A glutamate on a helix of the HigA family addiction module antidote protein, from Alphaproteobacteria, marked the site addressed here, its charged side chain lying beside a hydrophobic patch of phenylalanine, proline and leucine. The binder was an antibody Fv, numbered sequentially along each chain. All structures and binding effects came from computation rather than experiment.

The target sequence was: MPRTRTHPGEVLREEFMKPLNLSANALALALRVPATRIGDIIRTEKPRAVTADTAIRLARYFGTSPEFWLNLQSAYDLSCTLADRGAAIERDVRPRKEVAA

The starting Fv was: VH: QVQLVESGGGLIQPGGSLRLSCAVSGFTFSDYRMTWVRQAPGKGLEWVSVISKLDVEFYADSVVGRFTISRDNSKNTLYLQMNSLRAEDTAVYYCASQELSPPSFGSMQYWGQGTLVTVSS VL: DIQMTQSPSTLSASVGDRVTITCRASQSISNWLAWYQQKPGKAPKLLIYDISKLQSGVPSRFSGSGSGTEFTLTISSLQPDDFATYYCQQANLQGIATFGQGTKVDIK

Predicted complex (target, then binder):
């Protein structure tokens, strides 16, 4: 079974916001984004993806790189897709070398 | 009460591999970041790696690509897989907890006794 | 990358002396500055966190101060148990940590 990776919203909530006692509303104000964007990113059900714009704002505010957030998002998306559709994709798409042979 | 016990150290040749373990008891392991800190003989403390409670990993430049930190919360155990070992990796390796909450954020309250890794030809 | 530089590297002192150790950061850091004591063959022991707060069980003769880039550890009246090496340490929000190179306090 492929392992689902942690969504960047969970990392933001648990590892940044909670230790700093930082609310979603306070963070949204600091980032100059709507509060619903932060709420949607950190929620447990169907979390919103972290985009490049949000990643740059988070990076500037928290002192990370933008790639920190984007790499977490990519790992999450890849892990979810592999778990959901990986076997079907492997059956449906043949490697170019295998097709040529 | 609180115990962190490292194991897996030893003598190895350059290019070899070792896996260190750190068995933890006496606190809720899953609530902490866990850290490896090493100390070469007669030298100072050097941070090596940290793993967050959500399995996010960071490494010192000197070890990135060669070392892998991991944790198993069901076994209360922290690991360090060390590959492509070099003479400069010779050190006592400590595991330590890292605090996530203010005011003690980032401090390392609980330490193991250390395990010696010697890399020599 | 934040670098932590301690001074002095070594000092000699007598029981009863006031001892001051300085730690300088290469750039301004938050309040997440800690001090550790280490004796030969032992693991480091946390003394001070949050720049100035004493860890439980640490004698009140230890104190910490500072802000921005410069921080100090002070032992108001050195005791025999205090001959050791002292390290400062900072960490960022991601948990990446940096130690100073250490200050050895020797008996005079």
């Amino acid at each position: 079974m492929p392992r689902t990776r942690t969504h960047p919203g969970e990392v933001l909530r648990e590892e940044f916001m909670k230790p700093l006692n930082l609310s979603a509303n306070a963070l949204a104000l600091a980032l100059r984004v709507p509060a619903t964007r932060i709420g949607d990113i950190i929620r447990t059900e169907k979390p919103r993806a972290v985009t490049a714009d949000t990643a740059i704002r988070l990076a500037r505010y928290f002192g990370t790189s933008p790639e920190f957030w984007l790499n977490l998002q990519s790992a999450y998306d890849l892990s979810c897709t592999l778990a959901d559709r990986g076997a079907a994709i492997e059956r449906d798409v043949r490697p170019r070398k295998e097709v040529a042979a | 009460q609180v115990q962190l016990v490292e194991s897996g150290g030893g003598l190895i040749q350059p290019g070899g591999s070792l896996r260190l373990s750190c068995a933890v008891s006496g606190f809720t392991f899953s609530d902490y970041r866990m850290t490896w800190v090493r100390q070469a003989p007669g030298k100072g403390l050097e941070w090596v790696s940290v793993i967050s409670k959500l399995d996010v990993e960071f490494y010192a430049d000197s070890v990135v690509g060669r070392f892998t930190i991991s944790r198993d919360n069901s076994k209360n155990t922290l690991y360090l897989q060390m590959n492509s070992l070099r003479a400069e990796d010779t050190a006592v390796y400590y595991c330590a907890s890292q605090e996530l909450s203010p005011p003690s954020f980032g401090s390392m309250q609980y330490w193991g006794q250390g395990t010696l890794v010697t890399v020599s030809s | 990358d934040i670098q932590m530089t301690q001074s002095p590297s070594t000092l000699s002192a007598s029981v009863g002396d006031r001892v001051t150790i300085t730690c300088r950061a290469s750039q301004s850091i938050s309040n997440w500055l800690a001090w550790y004591q280490q004796k030969p063959g032992k693991a480091p022991k946390l003394l001070i966190y949050d720049i100035s707060k004493l860890q439980s069980g640490v004698p009140s003769r230890f104190s910490g101060s500072g802000s921005g880039t410069e921080f100090t550890l002070t032992i108001s009246s050195l005791q025999p148990d205090d001959f050791a090496t002292y390290y400062c340490q900072q960490a960022n929000l991601q948990g990446i940590a940096t130690f100073g190179q250490g200050t050895k306090v020797d008996i005079k």

At the outset, this glutamate, target Glu15, formed a salt bridge with heavy-chain Arg33 and hydrogen bonds with heavy-chain Ser52 and the backbone of Leu54. Heavy-chain Pro102 and Phe105 covered target Pro19, while light-chain Leu93 rested against target Phe16, Leu20 and Phe62.

The first variant combined heavy-chain leucine 100 to valine with light-chain glutamine 55 to histidine and glutamine 94 to leucine, and looked, in prediction, like a better binder than the start. Leu94 kept the glutamine's contact with target Thr64 and added Phe16, a natural partner for an aliphatic side chain. Val100 only grazed the target and His55 made no lasting contact. Although their contributions could not be separated, all three mutations entered the current lead.

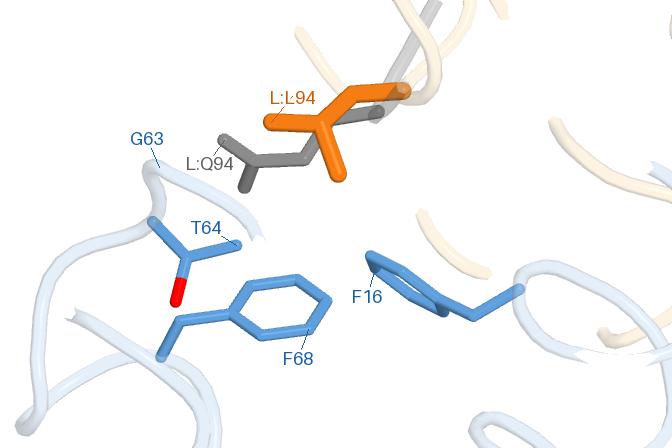
Light-chain glutamine 94 to leucine is shown near target Phe16, Gly63, Thr64 and Phe68, with the old side chain gray, the new one orange and target residues blue. In every panel, a dashed line is a polar contact in that particular model; the text counts only contacts that most of the models share.

Heavy-chain valine 100 to glutamine brought a predicted improvement over the current lead. Where valine had merely brushed target Pro19, glutamine lay against Glu15 and hydrogen-bonded to it. Its longer reach and an amide able to donate to a carboxylate probably explained the gain, and it was retained.

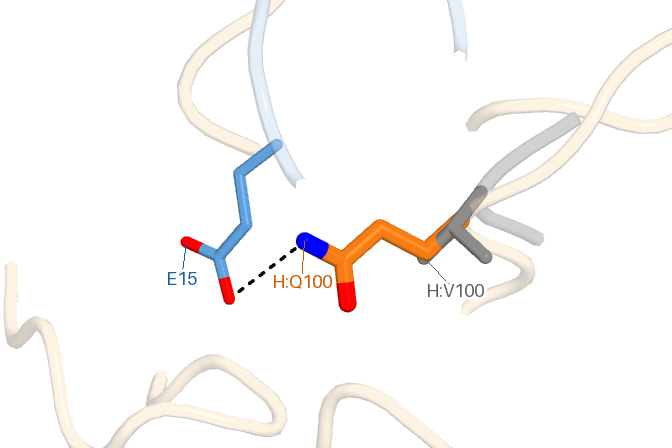
Heavy-chain valine 100 to glutamine is shown beside target Glu15.

With heavy-chain glutamine 100 to glycine introduced, the computed affinity fell. Lacking a side chain, glycine lost both the hydrogen bond and the packing with target Glu15, leaving a faint touch on Pro19. This supported a role for the amide, and glutamine stayed.

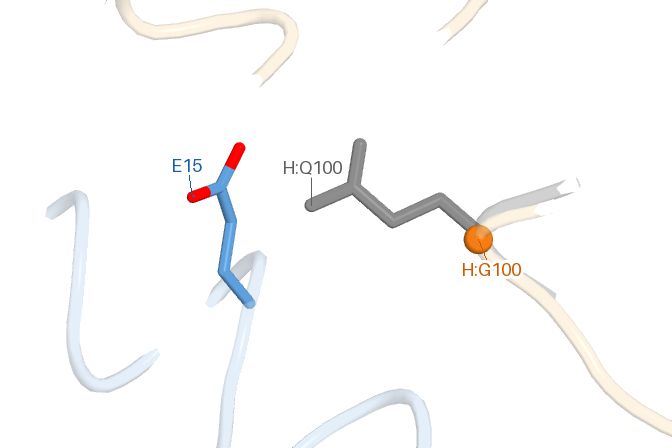
Heavy-chain glutamine 100 to glycine is shown beside target Glu15.

Heavy-chain aspartate 31 to glutamate together with phenylalanine 58 to glutamine was modelled as an affinity-enhancing change. Position 31 had no persistent contact in either form, and Gln58 largely gave up the phenylalanine's packing against target Phe68. However, light-chain Leu94 now reached Phe68, and the heavy-chain Leu54 backbone gained a hydrogen bond to target Thr6. Removing the ring may have let neighbouring loops settle, though neither mutation was tested alone. Both were carried forward.

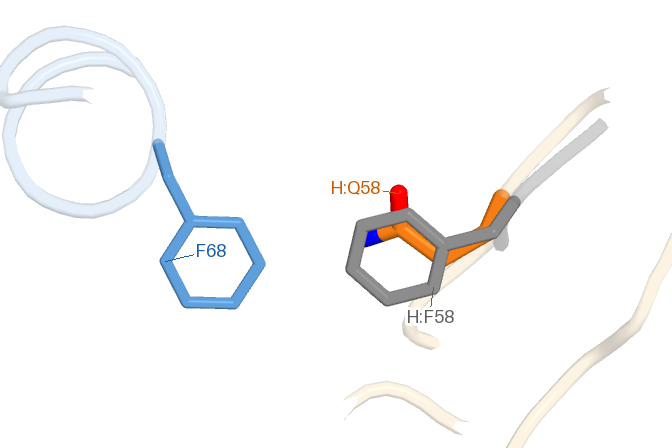
Heavy-chain phenylalanine 58 to glutamine is shown beside target Phe68.

The variant carrying heavy-chain leucine 54 to proline, aspartate 55 to serine and phenylalanine 105 to valine was predicted to bind far worse than the current lead, and was discarded. It could not be placed reliably on the target. Previously, Leu54 had lain against target Thr6, Glu10, Val11, Glu14 and Glu15, with backbone hydrogen bonds to Thr6 and Glu15; Asp55 had formed a salt bridge with Arg3; and Phe105 had covered Pro19. Proline lacks a backbone NH, serine a charge and valine a ring, so any of them could have contributed.

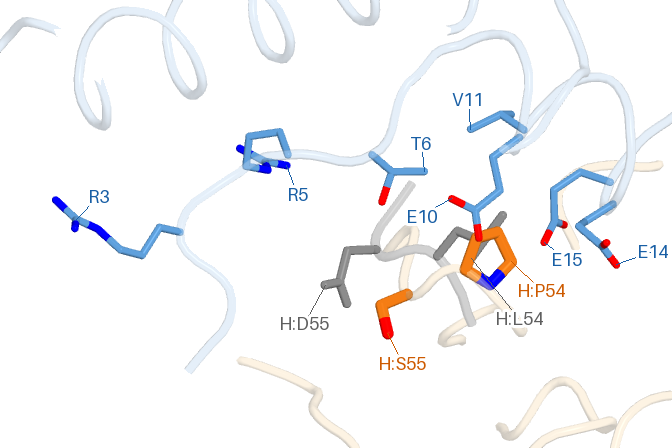
Heavy-chain leucine 54 to proline and aspartate 55 to serine are shown with target Arg3, Arg5, Thr6, Glu10, Val11, Glu14 and Glu15.

For light-chain leucine 93 to proline, the prediction was a decline from the current lead. Proline kept target Phe16 but lost Leu20 and Phe62, and the binder shifted. Heavy-chain Arg33 regained its salt bridge with target Glu15 and Val56 reached Leu72, while Gln100 lost its packing on Glu15. The new contacts apparently could not offset poorer coverage of the hydrophobic patch, and leucine was kept.

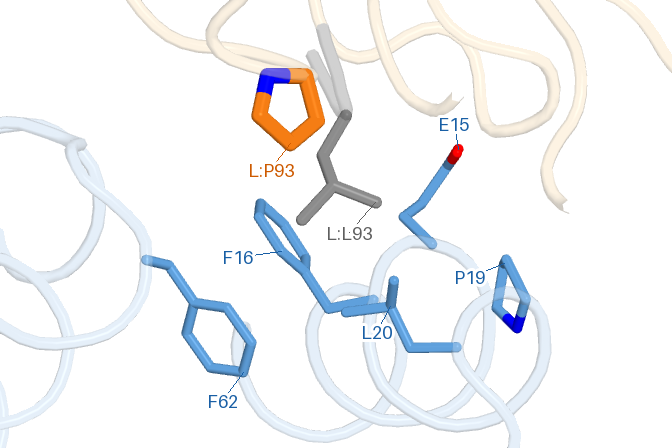
Light-chain leucine 93 to proline is shown with target Glu15, Phe16, Pro19, Leu20 and Phe62.

When heavy-chain lysine 53 to arginine and glutamine 100 to histidine were introduced with light-chain leucine 94 to tyrosine, the modelled affinity fell sharply. Arg53, like lysine, scarcely met the target. His100 and the heavy-chain Leu54 backbone no longer hydrogen-bonded to target Glu15, and Tyr94 held Thr64 and Phe68 but lost Phe16. Weaker engagement of Glu15 and Phe16 was a plausible cause, and none of the mutations was adopted.

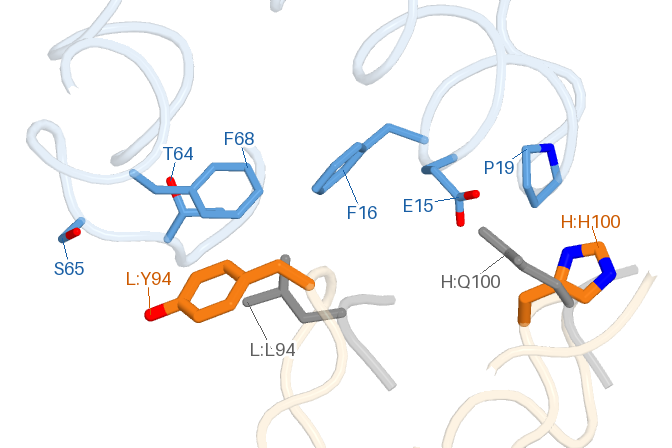
Light-chain leucine 94 to tyrosine and heavy-chain glutamine 100 to histidine are shown with target Glu15, Phe16, Pro19, Thr64, Ser65 and Phe68.

Heavy-chain serine 101 to arginine was computed to be an essentially affinity-neutral change. Neither residue engaged the target consistently, so the added charge had no stable partner there. Neighbouring Gln100 lost its packing against target Glu15 but not its hydrogen bond, suggesting that the bond mattered more. The current lead stood.

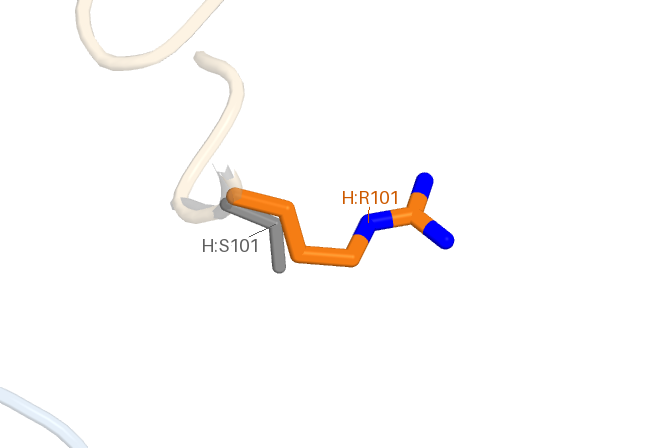
Heavy-chain serine 101 to arginine is shown, with no target residue near enough to draw.

Pairing heavy-chain serine 52 to alanine with light-chain leucine 94 to phenylalanine gave what looked, by prediction, like a much poorer binder, with no dependable binding geometry. Alanine removed the hydroxyl that had bonded to target Glu15, while phenylalanine put a rigid ring where leucine had fitted among Phe16, Thr64 and Phe68. Either could have been responsible, and both were dropped.

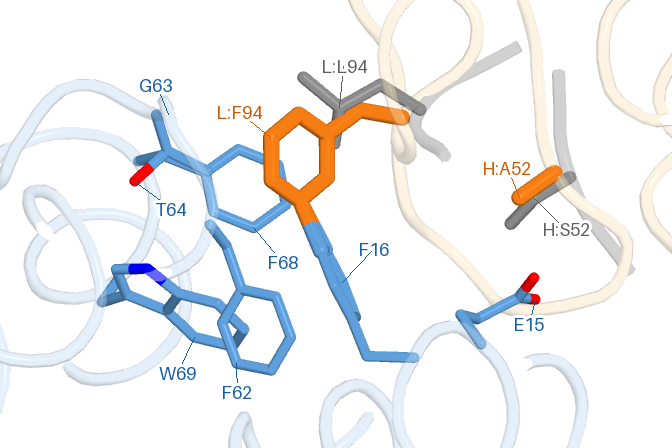
Light-chain leucine 94 to phenylalanine and heavy-chain serine 52 to alanine are shown with target Glu15, Phe16, Phe62, Gly63, Thr64, Phe68 and Trp69.

Heavy-chain glutamine 58 to tyrosine produced a predicted decline from the current lead. The new ring packed against target Phe68, as the original phenylalanine had, and light-chain Leu94 lost its own contact there. The two positions thus seemed to compete for Phe68, with the light-chain contact preferred. Glutamine remained.

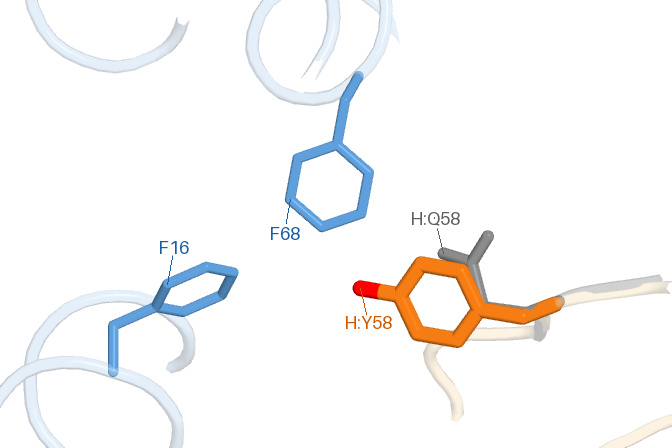
Heavy-chain glutamine 58 to tyrosine is shown with target Phe16 and Phe68.

With light-chain leucine 93 to tryptophan, the expected affinity dropped steeply. Tryptophan retained target Leu20 but lost Phe16 and Phe62, and light-chain Trp32 lost Leu20, although heavy-chain Asp55 lay closer against target Arg3. The indole was probably too bulky to sit where leucine had, and it was rejected.

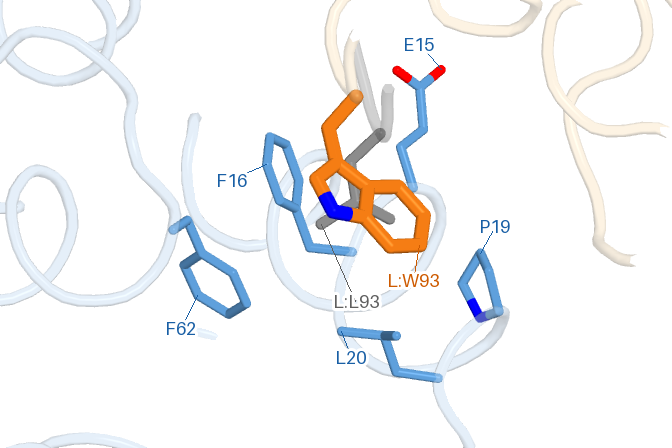
Light-chain leucine 93 to tryptophan is shown with target Glu15, Phe16, Pro19, Leu20 and Phe62.

Heavy-chain serine 52 to glutamate with aspartate 55 to glutamate was modelled as a strongly affinity-reducing change, and no trustworthy complex emerged. Glu52 replaced a hydrogen-bond donor to target Glu15 with a like charge, which would be expected to repel it. Glu55 preserved the charge that had paired with target Arg3 but lengthened its reach. Position 52 seemed the likelier cause, and neither mutation was kept.

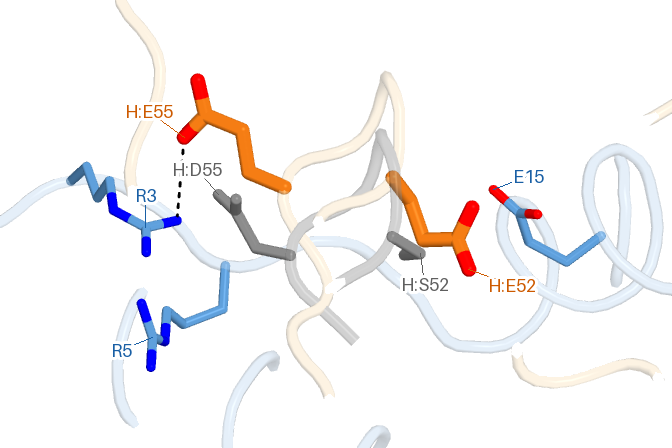
Heavy-chain aspartate 55 to glutamate and serine 52 to glutamate are shown with target Arg3, Arg5 and Glu15.

A variant with heavy-chain phenylalanine 105 to tyrosine, light-chain isoleucine 51 to valine and light-chain leucine 94 to arginine was predicted to bind better than the current lead, and replaced it. Tyr105 still covered target Pro19, and position 51 remained without steady contact. Arg94 kept target Phe16, Thr64 and Phe68, presumably because its aliphatic stem and flat guanidinium can both lie against aromatic rings. Heavy-chain Gln100 lost packing on Glu15 but kept its hydrogen bond. These contacts did not account for the gain.

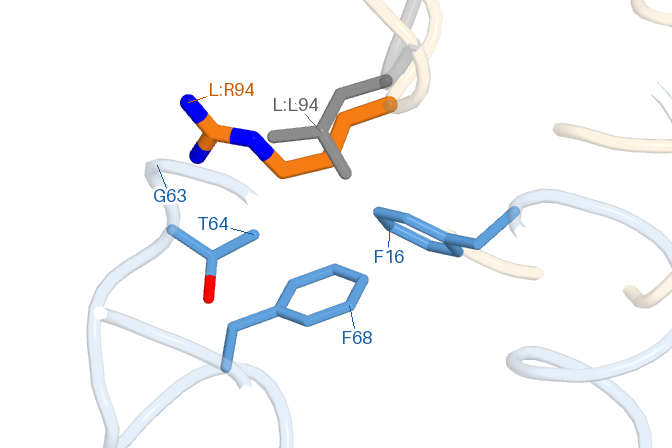
Light-chain leucine 94 to arginine is shown with target Phe16, Gly63, Thr64 and Phe68.

For heavy-chain serine 52 to aspartate with aspartate 55 to threonine, the prediction was a large decline, and the binder's placement was again uncertain. A carboxylate replaced the hydroxyl that had bonded to target Glu15, and threonine could not sustain the salt bridge with Arg3. Both polar pairings were probably disrupted, and the current lead was unchanged.

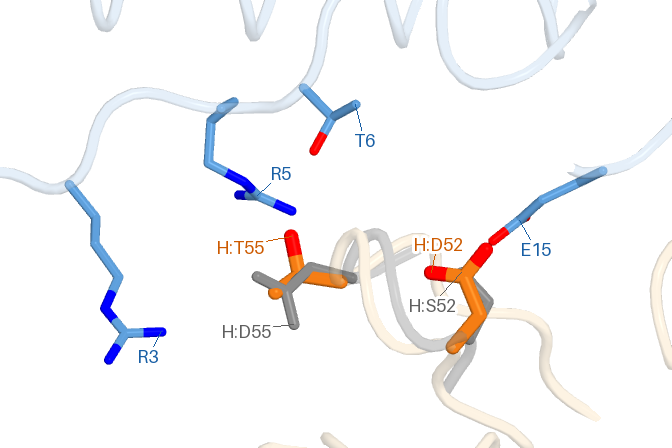
Heavy-chain serine 52 to aspartate and aspartate 55 to threonine, superimposed on the earlier design, are shown with target Arg3, Arg5, Thr6 and Glu15.

With heavy-chain valine 56 to isoleucine, light-chain leucine 93 to phenylalanine and light-chain arginine 94 to glutamate introduced, the computed affinity fell. Ile56 added target Leu72 to Val11 and Phe68, Phe93 exchanged Pro19 for Phe62, and Glu94 lost Phe16 while bonding to the Ser65 backbone. In the heavy chain, Lys53 and Gln100 gained contact with target Glu15 and Pro102 with Leu20, but Leu54 lost Thr6 and Tyr105 lost Pro19. The losses apparently outweighed the gains, and the variant was set aside.

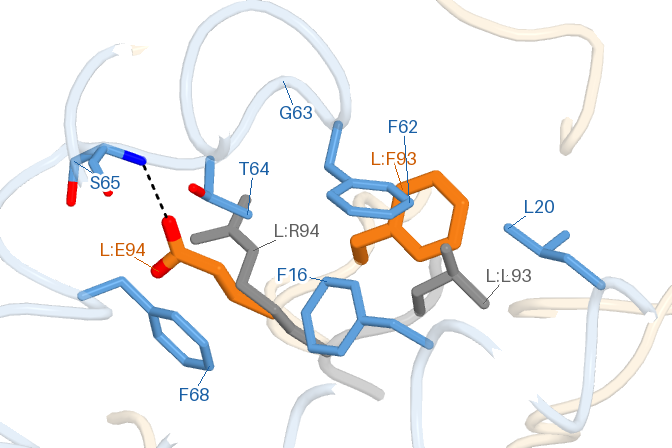
Light-chain leucine 93 to phenylalanine and arginine 94 to glutamate are shown with target Phe16, Leu20, Phe62, Gly63, Thr64, Ser65 and Phe68.

The best design therefore carried heavy-chain Glu31, Gln58, Gln100 and Tyr105 with light-chain Val51, His55 and Arg94. It was predicted to bind far better than the start, through a confidently modelled interface.

Its sequence was: VH: QVQLVESGGGLIQPGGSLRLSCAVSGFTFSEYRMTWVRQAPGKGLEWVSVISKLDVEQYADSVVGRFTISRDNSKNTLYLQMNSLRAEDTAVYYCASQEQSPPSYGSMQYWGQGTLVTVSS VL: DIQMTQSPSTLSASVGDRVTITCRASQSISNWLAWYQQKPGKAPKLLIYDVSKLHSGVPSRFSGSGSGTEFTLTISSLQPDDFATYYCQQANLRGIATFGQGTKVDIK

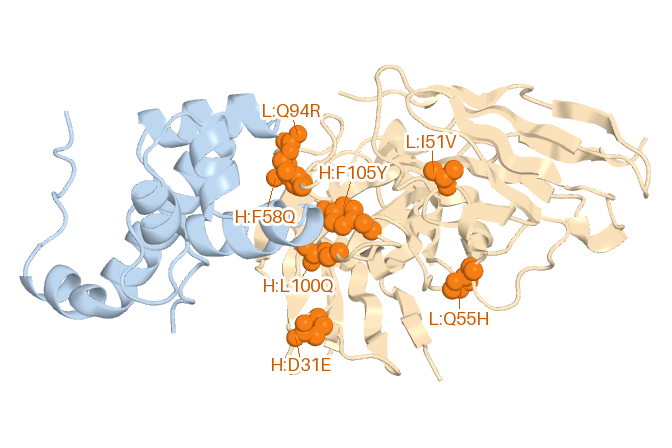
The final complex is shown with the target pale blue, the binder pale orange and side chains differing from the start as orange spheres.

Overall, the predictions favored surrounding target Glu15 with neutral hydrogen-bond partners: heavy-chain Ser52, Gln100 and the backbone of Leu54, which also bonded to target Thr6. Heavy-chain Asp55 supplied a negative charge for target Arg3. The hydrophobic surface suited aliphatic residues at heavy-chain 54 and 56, Pro102 and an aromatic ring at heavy-chain 105 over target Pro19, and light-chain Trp32 and Leu93 around target Leu20. At light-chain 94, leucine and arginine both spanned target Phe16, Thr64 and Phe68. The predictions disfavored proline or tryptophan at light-chain 93, tyrosine at heavy-chain 58 and loss of the amide at heavy-chain 100. Replacing heavy-chain Ser52, whether with alanine or an acid, always accompanied a large predicted loss, although it was never tested alone.